# Tuning a nanobody against a DUF2283 protein

The starting design is a nanobody modelled against the strands and adjoining loops of a DUF2283 domain-containing protein from Sulfobacillus. All structures and binding effects here come from computation rather than experiment.

Target sequence: MLKVDNSHVSVTYDPSADVLYLGFGPNPPPPSYSIGNPAQDADVEWMVAVDDPDRLTGAIVMNWHRRWVAHQEIPPLPGPVLWADVANVISLP

Starting nanobody: QVKLEESGGGLVQAGRSLRLSCAASEHLSNFNLIGWFRQAPGKERESVAVILGRGGRISYADSVKGRFTISRDNAKKTLYLQMNSLKPEDTAVYYCAALRARGGITTSWGQGTQVTVSS

The predicted pose of the binder on its target:
């Protein structure tokens, strides 16, 4: 079962690739690696801590702007974080 | 900054195949995402095929599923895109990209290679 520290969420968006990065937990983040897509969405990749593979430390979301403006379904974030709150942080073109 | 160099583009007839290569200046396992993007004239750049994380999960755009295959040779630091059953709609500049995520995103791009598919 994945654990997540939703008390701190960082958001970074790269418009050149249309890729969104979400960081959960401390800043700077712990060393992390990708574990695949627990949400089974083709555009989403989950990352976990190297020293605790059950601790979710971040997510990579491809095609973020394209999907969001088209109102396509995006997998729910762990805990109380909403995609709408994330979108309000990101500067759109 | 990782250096990425694409090769293998060209002019090809519809229905034929082409294989793209991307040589990287460092190990491919150093990146959270490495893959192929393309940009057709008058359109925005889009993801085509990517390899995610240490687990190596592969994601394809719906328009290329079943026709394109991404692969990598870690010893040669090289990423490949095998493009079968090419269509005129696949005509684009194809870019190799490597993304590192740590407190933010750093994406490195190659210079691109032109693929032109004629009827």
């Amino acid at each position: 079962m994945l654990k997540v520290d939703n008390s701190h969420v960082s958001v970074t968006y790269d418009p050149s690739a249309d890729v969104l990065y979400l960081g959960f937990g401390p800043n700077p983040p712990p060393p992390s690696y990708s574990i695949g897509n627990p949400a089974q969405d083709a555009d989403v990749e989950w990352m976990v801590a190297v020293d605790d593979p059950d601790r979710l430390t971040g997510a990579i979301v491809m095609n973020w702007h394209r999907r969001w403006v088209a109102h396509q379904e995006i997998p729910p974030l762990p805990g109380p974080v909403l995609w709408a709150d994330v979108a309000n942080v990101i500067s759109l073109p | 900054q990782v250096k990425l160099e694409e090769s293998g583009g060209g002019l090809v007839q519809a229905g034929r195949s082409l294989r793209l290569s991307c040589a990287a200046s460092e190990h491919l396992s150093n990146f959270n995402l490495i893959g192929w993007f393309r940009q057709a004239p008058g359109k925005e750049r889009e993801s085509v095929a990517v390899i995610l994380g240490r687990g190596g999960r592969i994601s394809y755009a719906d328009s290329v599923k079943g026709r394109f295959t991404i692969s990598r040779d870690n010893a040669k630091k090289t990423l490949y895109l095998q493009m079968n059953s090419l269509k005129p709609e696949d005509t684009a500049v194809y870019y190799c990209a490597a993304l590192r995520a740590r407190g933010g995103i750093t994406t490195s791009w190659g210079q691109g290679t032109q693929v032109t598919v004629s009827s």

Numbering runs sequentially along each chain, without an antibody scheme. The binder's CDR3 lies against target Thr12, Asp14, Val19 and Tyr21. CDR1 and CDR2 meet at target Met62, and CDR2 also reaches target Glu45. Framework residues touch target Ser16, Ala17 and Arg66.

Every swap is in the binder. Each variant is built on and compared with the reference, the best design so far, and its swaps carry forward only if it does better.

## CDR3 and the target's strands

Problem: Compared with the reference, does the L99Y, G104Y variant have improved binding?

Solution: No, predicted binding declines. In the reference's CDR3, Leu99 rests on target Val19, while Gly104 grazes target Thr12 and Tyr21. The variant cannot be placed reliably, perhaps because two aromatic rings need too much room.

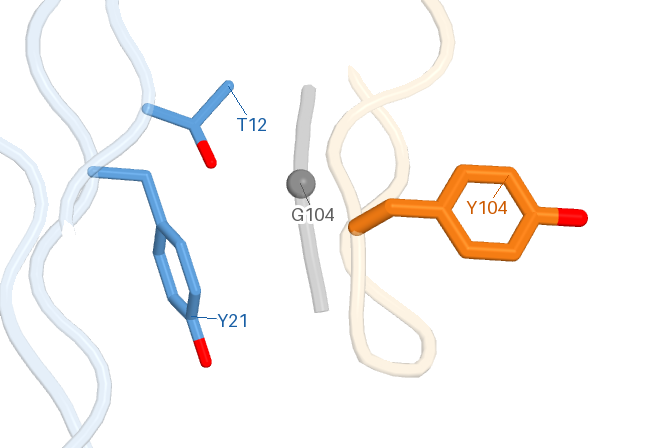
G104Y overlaid on the reference pose, with the old residue gray, the new one orange, and target Thr12 and Tyr21 blue. Only one of the repeated predictions is pictured each time, with dashes for its possible hydrogen bonds; the text counts only contacts that most of the models share.

Problem: Is binding better after G104V and I105T, or not?

Solution: It is predicted to be worse, with no dependable pose. Binder Ile105 lies across target Thr12, Asp14 and Tyr21. Threonine offers less nonpolar surface, while valine may restrict the loop where glycine lets it bend.

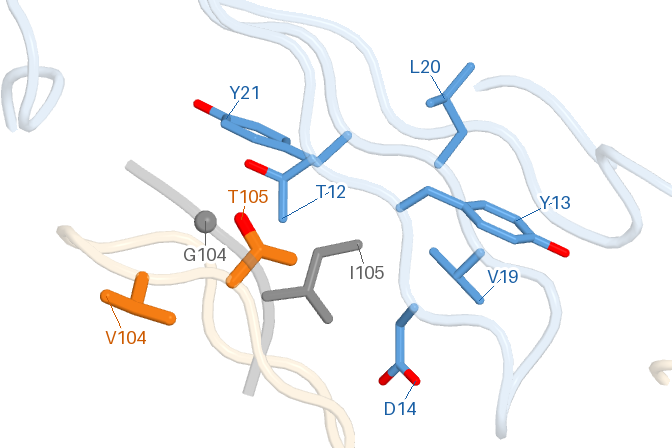
I105T and G104V with target Thr12, Asp14, Val19 and Tyr21.

Problem: Are G53N and T107V together deleterious to binding?

Solution: Yes, the prediction is unfavorable. Binder Gly53, in CDR2, brushes target Ser34, and binder Thr107, in CDR3, hydrogen-bonds to target Asp14. Valine lacks the hydroxyl for that bond, a plausible cost, though the variant's placement is uncertain.

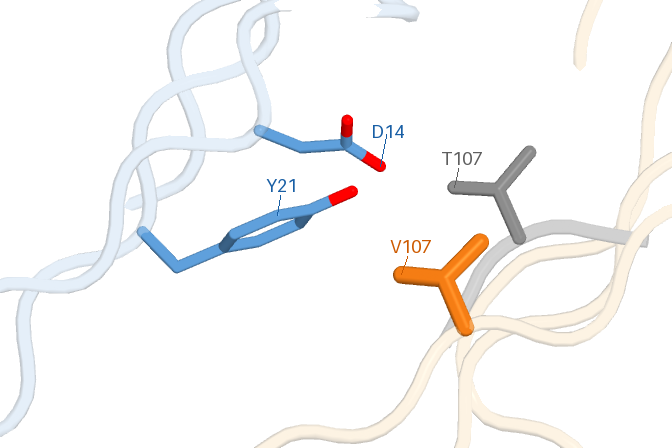
T107V with target Asp14 and Tyr21.

## The CDR1 and CDR2 face

Problem: Does the L33S, L52V variant improve on the reference?

Solution: No, computed binding falls. Binder Leu33 in CDR1 leans on target Met62, and Leu52 in CDR2 on target Glu45. Shortening both may leave gaps, but no trustworthy pose is available to show them.

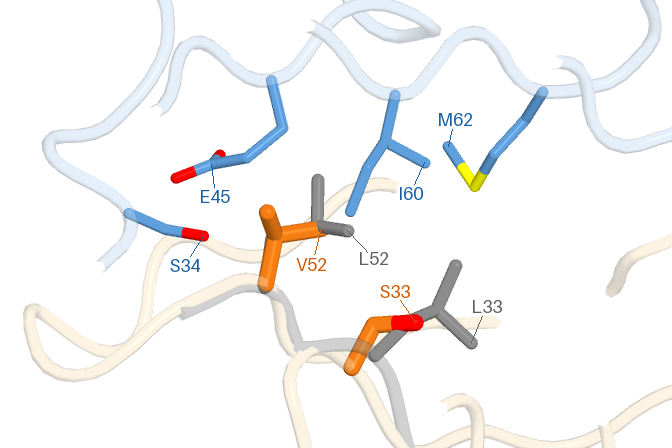
L52V and L33S overlaid on the reference pose, with target Ser34, Glu45, Ile60 and Met62.

Problem: Is binding better after G53E and G103D?

Solution: No, it is modelled as worse. These binder glycines only skim target Ser34 and Pro29, respectively, so the old contacts explain little. The variant has no clear pose, and added negative charge or lost flexibility could be responsible.

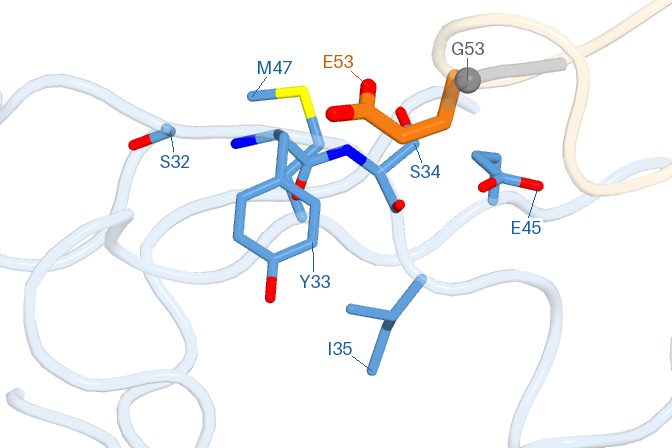
G53E overlaid on the reference pose, with target Ser34, Glu45 and Met47.

Problem: Do R57Q and S59W harm binding?

Solution: Yes, they are predicted to. In the binder's CDR2, Arg57 forms a salt bridge with target Glu45 and hydrogen-bonds to the target backbone at Ala42 and Val44. Binder Ser59 also bonds to target Ala42. Glutamine removes the charge and tryptophan replaces a small hydroxyl with bulk, either of which might explain the unresolved pose.

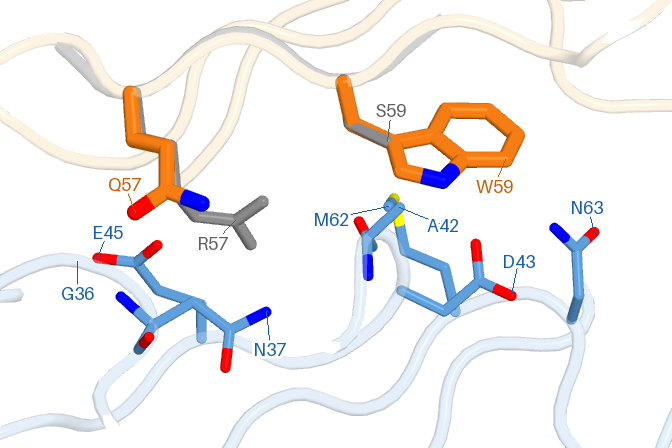
R57Q and S59W overlaid on the reference pose, with target Gly36, Ala42 and Glu45.

Problem: Against the reference, does the G53R, S59G variant show improved binding?

Solution: No, expected binding declines, and the placement is doubtful. Glycine removes the binder hydroxyl near target Ala42, while arginine puts a long, charged side chain where there was only a light touch on target Ser34. Either may hurt.

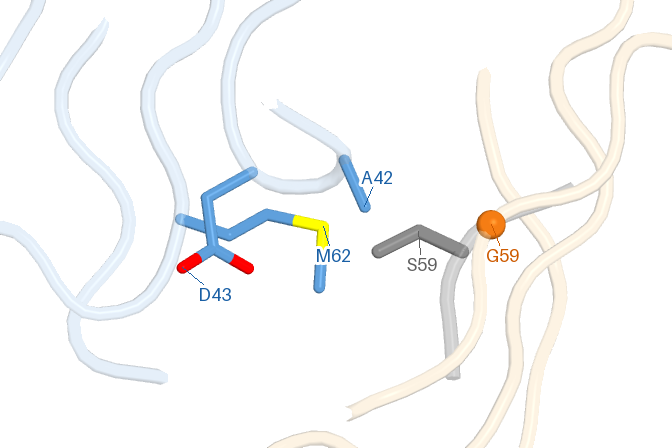
S59G with target Ala42, Asp43 and Met62.

Problem: Is binding better after L33D and G104Y, or not?

Solution: It is computed to be worse, without a convincing pose. Charged aspartate is probably a poor substitute for leucine against nonpolar target Met62, and tyrosine may crowd target Thr12 and Tyr21.

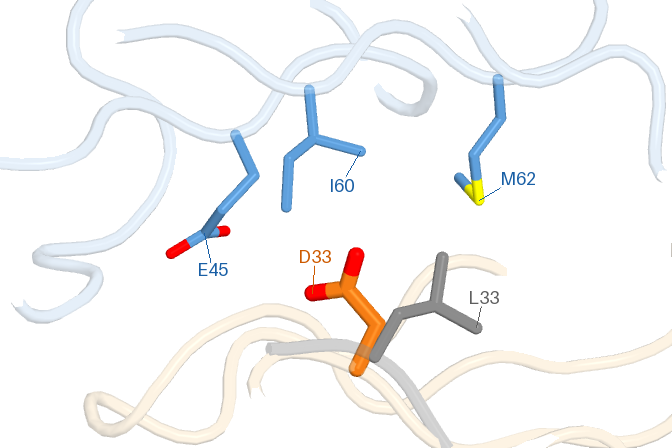
L33D overlaid on the reference pose, with target Glu45, Ile60 and Met62.

## Across CDR2 and CDR3

Problem: Is the combination of I105M and T107R deleterious?

Solution: Yes, predicted binding suffers. Both original binder residues contact target Asp14. Arginine could in principle pair with that acid, but no reliable arrangement emerges. Compact, branched side chains may suit this spot better than long, flexible ones.

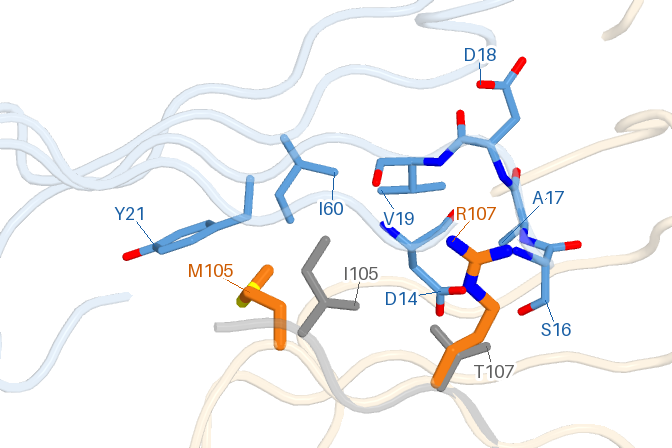
I105M and T107R overlaid on the reference pose, with target Asp14, Val19 and Tyr21.

Problem: Does the R57K, I105P variant bind better than the reference?

Solution: No, modelled binding drops and the pose is uncertain. Lysine keeps the charge facing target Glu45 but has fewer ways to hydrogen-bond than arginine. Proline may distort CDR3 where isoleucine covers target Tyr21.

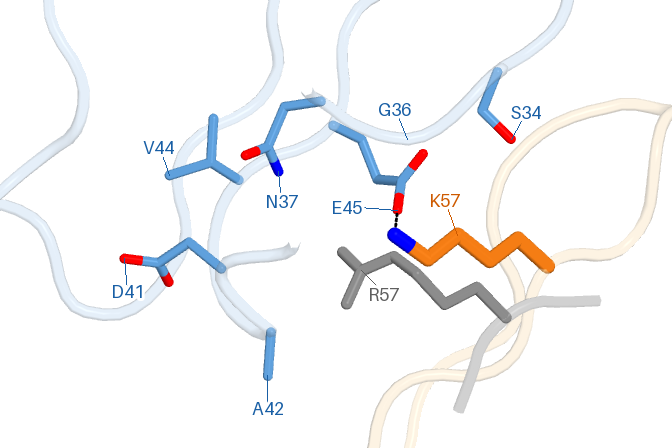
R57K with target Gly36, Ala42, Val44 and Glu45.

Problem: Is binding better after R54K and L99I, or not?

Solution: Far better in the prediction, and this variant becomes the reference. In CDR2, binder Arg54 lay against target Tyr33, whereas Lys54 has no consistent partner. Binder Ile99 only grazes target Ala17 and Val19.

These lighter contacts do not explain the gain. Elsewhere, however, binder Ser59 gains a hydrogen bond to target Asp43 and binder Ala101 reaches target Ile60, so the pair may let the loops settle more favorably.

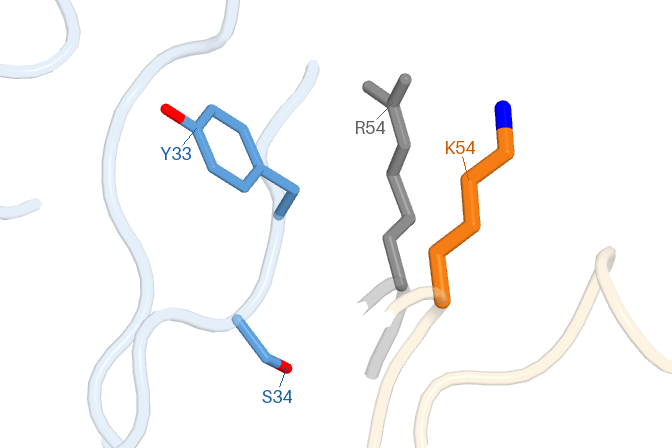
R54K with target Tyr33 and Ser34.

Problem: Are G104L and I105H deleterious to binding?

Solution: Yes, severely so in the model, which finds no secure pose. The reference's Ile105 now spans target Thr12, Asp14, Val19, Leu20 and Tyr21. A flat, polar histidine may fit that patch poorly, and leucine adds bulk in place of the neighboring glycine.

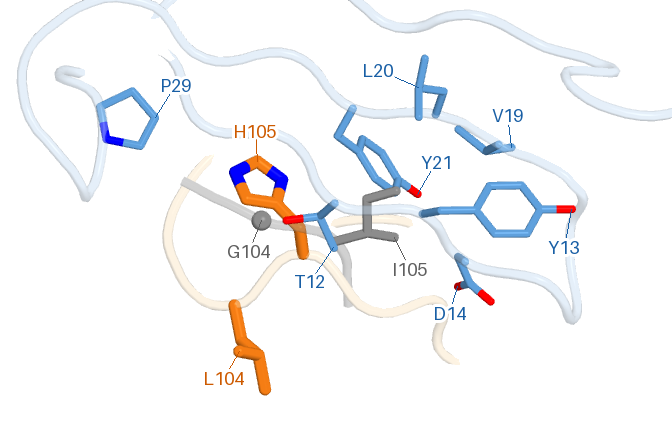
I105H and G104L with target Thr12, Asp14, Val19 and Tyr21.

## Around target Met62 and Ala42

Problem: Compared with the reference, does the L33E, V50L variant improve binding?

Solution: No, predicted binding declines sharply. Binder Leu33 and CDR2's Val50 both press on target Met62. The new contacts cannot be established, but a charge and a larger neighbor could disrupt this nonpolar cluster.

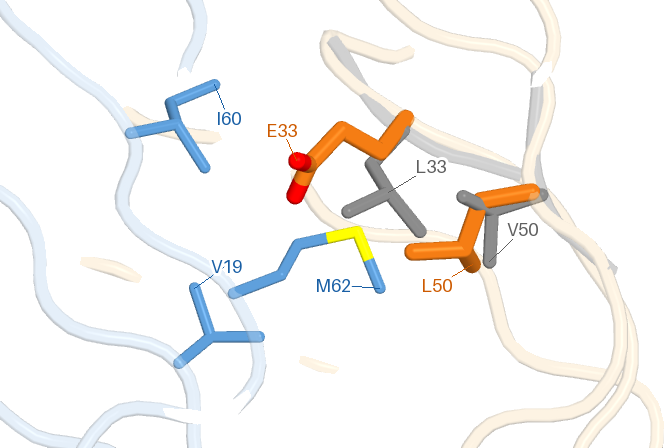
L33E and V50L overlaid on the reference pose, with target Val19, Ile60 and Met62.

Problem: Is binding better after V50M and I99V?

Solution: No, it is computed to be far worse. Binder Met50 still meets target Met62, and binder Leu33 gains target Ile60, but binder Val99 loses the light touch on target Ala17 and Val19. These modest changes do not readily explain so large a loss.

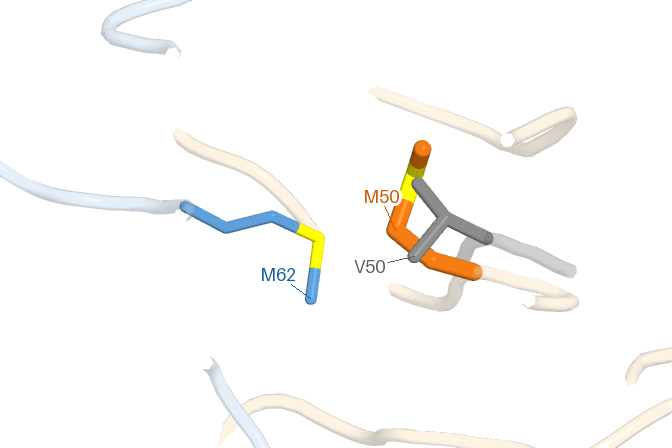
V50M with target Met62.

Problem: Are L52E and S59G harmful to binding?

Solution: Yes, the expected harm is large, and no pose is dependable. The reference's Leu52 sits against target Glu45 and Met62, so glutamate there may be repelled by the acid. Glycine also removes the binder side chain beside target Ala42 and Asp43.

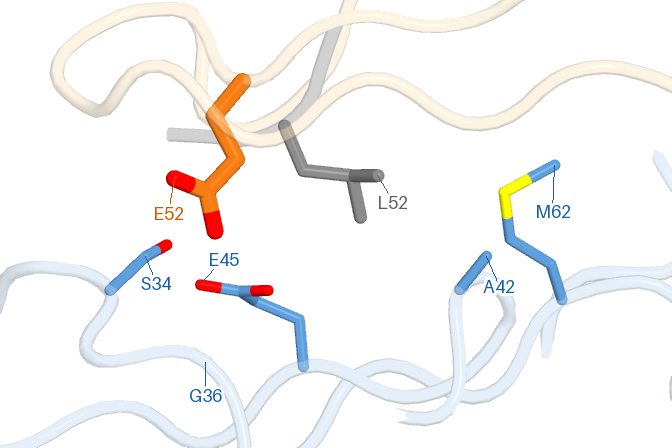
L52E overlaid on the reference pose, with target Ala42, Glu45 and Met62.

Problem: Does the S59A, I105E variant improve on the reference?

Solution: No, modelled binding falls steeply. Alanine lacks serine's hydroxyl for bonding to target Asp43, and glutamate would bring negative charge near target Asp14 and nonpolar Val19. With the placement unresolved, both explanations remain inferences.

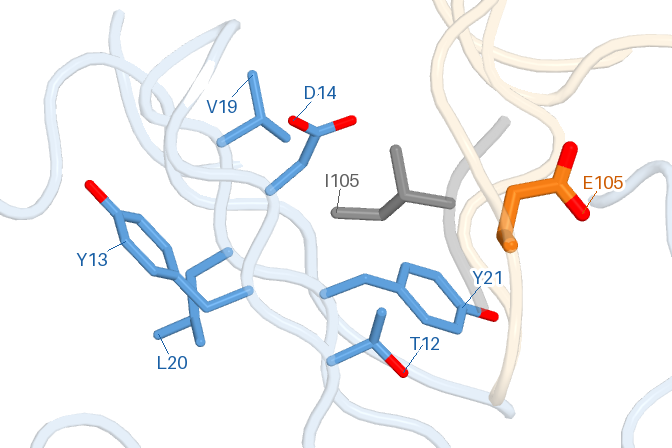
I105E with target Thr12, Asp14, Val19 and Tyr21.

## Around target Tyr21 and Ile60

Problem: Is binding better after L52I and A101M, or not?

Solution: Better, yes, as predicted by the model, and this variant becomes the reference. Binder Ile52 keeps target Glu45 and trades target Met62 for Met47. In CDR3, Met101 keeps alanine's contacts with target Tyr21 and Ile60 and extends to target Pro31, plausibly filling nonpolar space.

The pose also shifts. Binder Asn32 meets target Pro31 and hydrogen-bonds to its backbone, while binder Lys54 and target Ser32 bond backbone to backbone. The binder loses the bonds from Arg57 to target Val44 and from Ser59 to target Asp43, along with Ile105's contact with target Leu20. Neither swap can take sole credit.

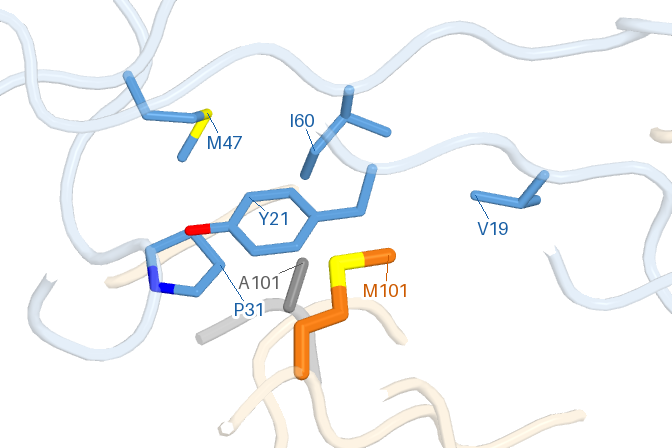
A101M with target Tyr21, Pro31, Met47 and Ile60.

Problem: Are G53Y and M101F deleterious to binding?

Solution: Yes, predicted binding is far worse. Binder Tyr53 rests on target Ser32, which glycine only brushed, and binder Phe101 adds target Val19 to methionine's partners. Binder Arg57 also lies against target Glu45. Yet binder Ile52 loses target Met47, and binder Lys54 loses its backbone bond to target Ser32. The rigid rings may gain contacts at the expense of the overall fit.

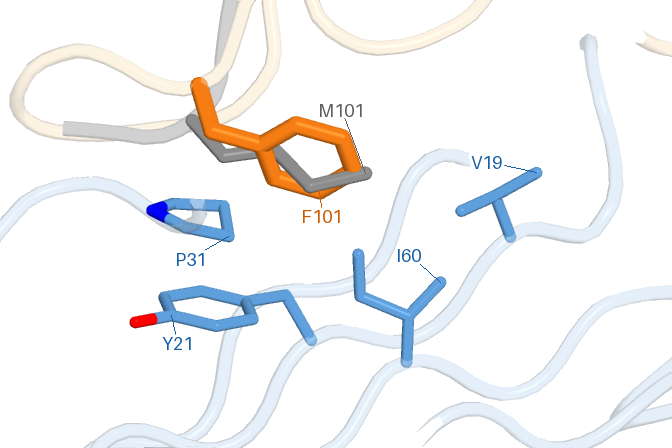
M101F with target Val19, Tyr21, Pro31 and Ile60.

## The whole interface

The best design carries L52I, R54K, L99I and A101M. It is predicted to bind far better than the start, with moderate confidence in the modelled interface.

Final nanobody: QVKLEESGGGLVQAGRSLRLSCAASEHLSNFNLIGWFRQAPGKERESVAVIIGKGGRISYADSVKGRFTISRDNAKKTLYLQMNSLKPEDTAVYYCAAIRMRGGITTSWGQGTQVTVSS

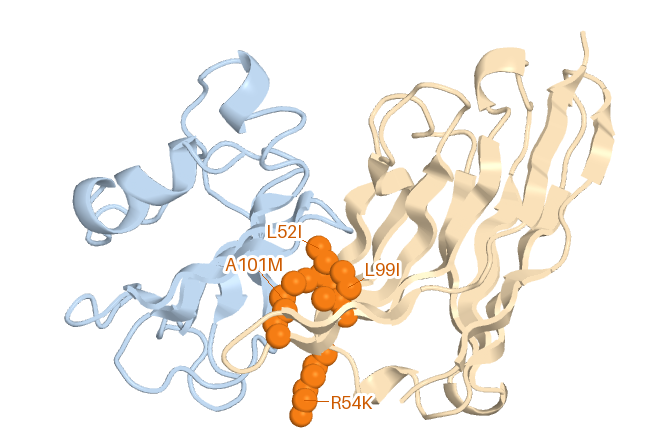
The final complex, with the target pale blue, the binder pale orange, and side chains that differ from the start as orange spheres.

The predictions favor nonpolar CDR3 side chains over the target's strands: isoleucine at binder position 105, across target Thr12 to Asp14, Val19 and Tyr21, and flexible methionine at 101, against target Tyr21, Pro31 and Ile60. They also favor binder Ile52 beside target Glu45 and Met47, and binder Lys54 with Ile99, although that pair's benefit may be indirect.

Around this core, the favored binder keeps positive Arg57 for target Glu45, and small hydroxyl-bearing residues at 59 and 107 for the target's Ala42 backbone and Asp14. Binder Asn32 bonds to target Pro31. The framework adds aromatic Phe37 and Trp109 around target Ala17, and acidic Glu46 against target Arg66.

The predictions disfavor replacing binder glycines 53, 103 and 104, putting polar or acidic residues at 33, 52 or 105, enlarging Val50, and placing aromatic rings at 99 or 101. Because every swap comes paired with another, each of these single-position preferences remains an inference.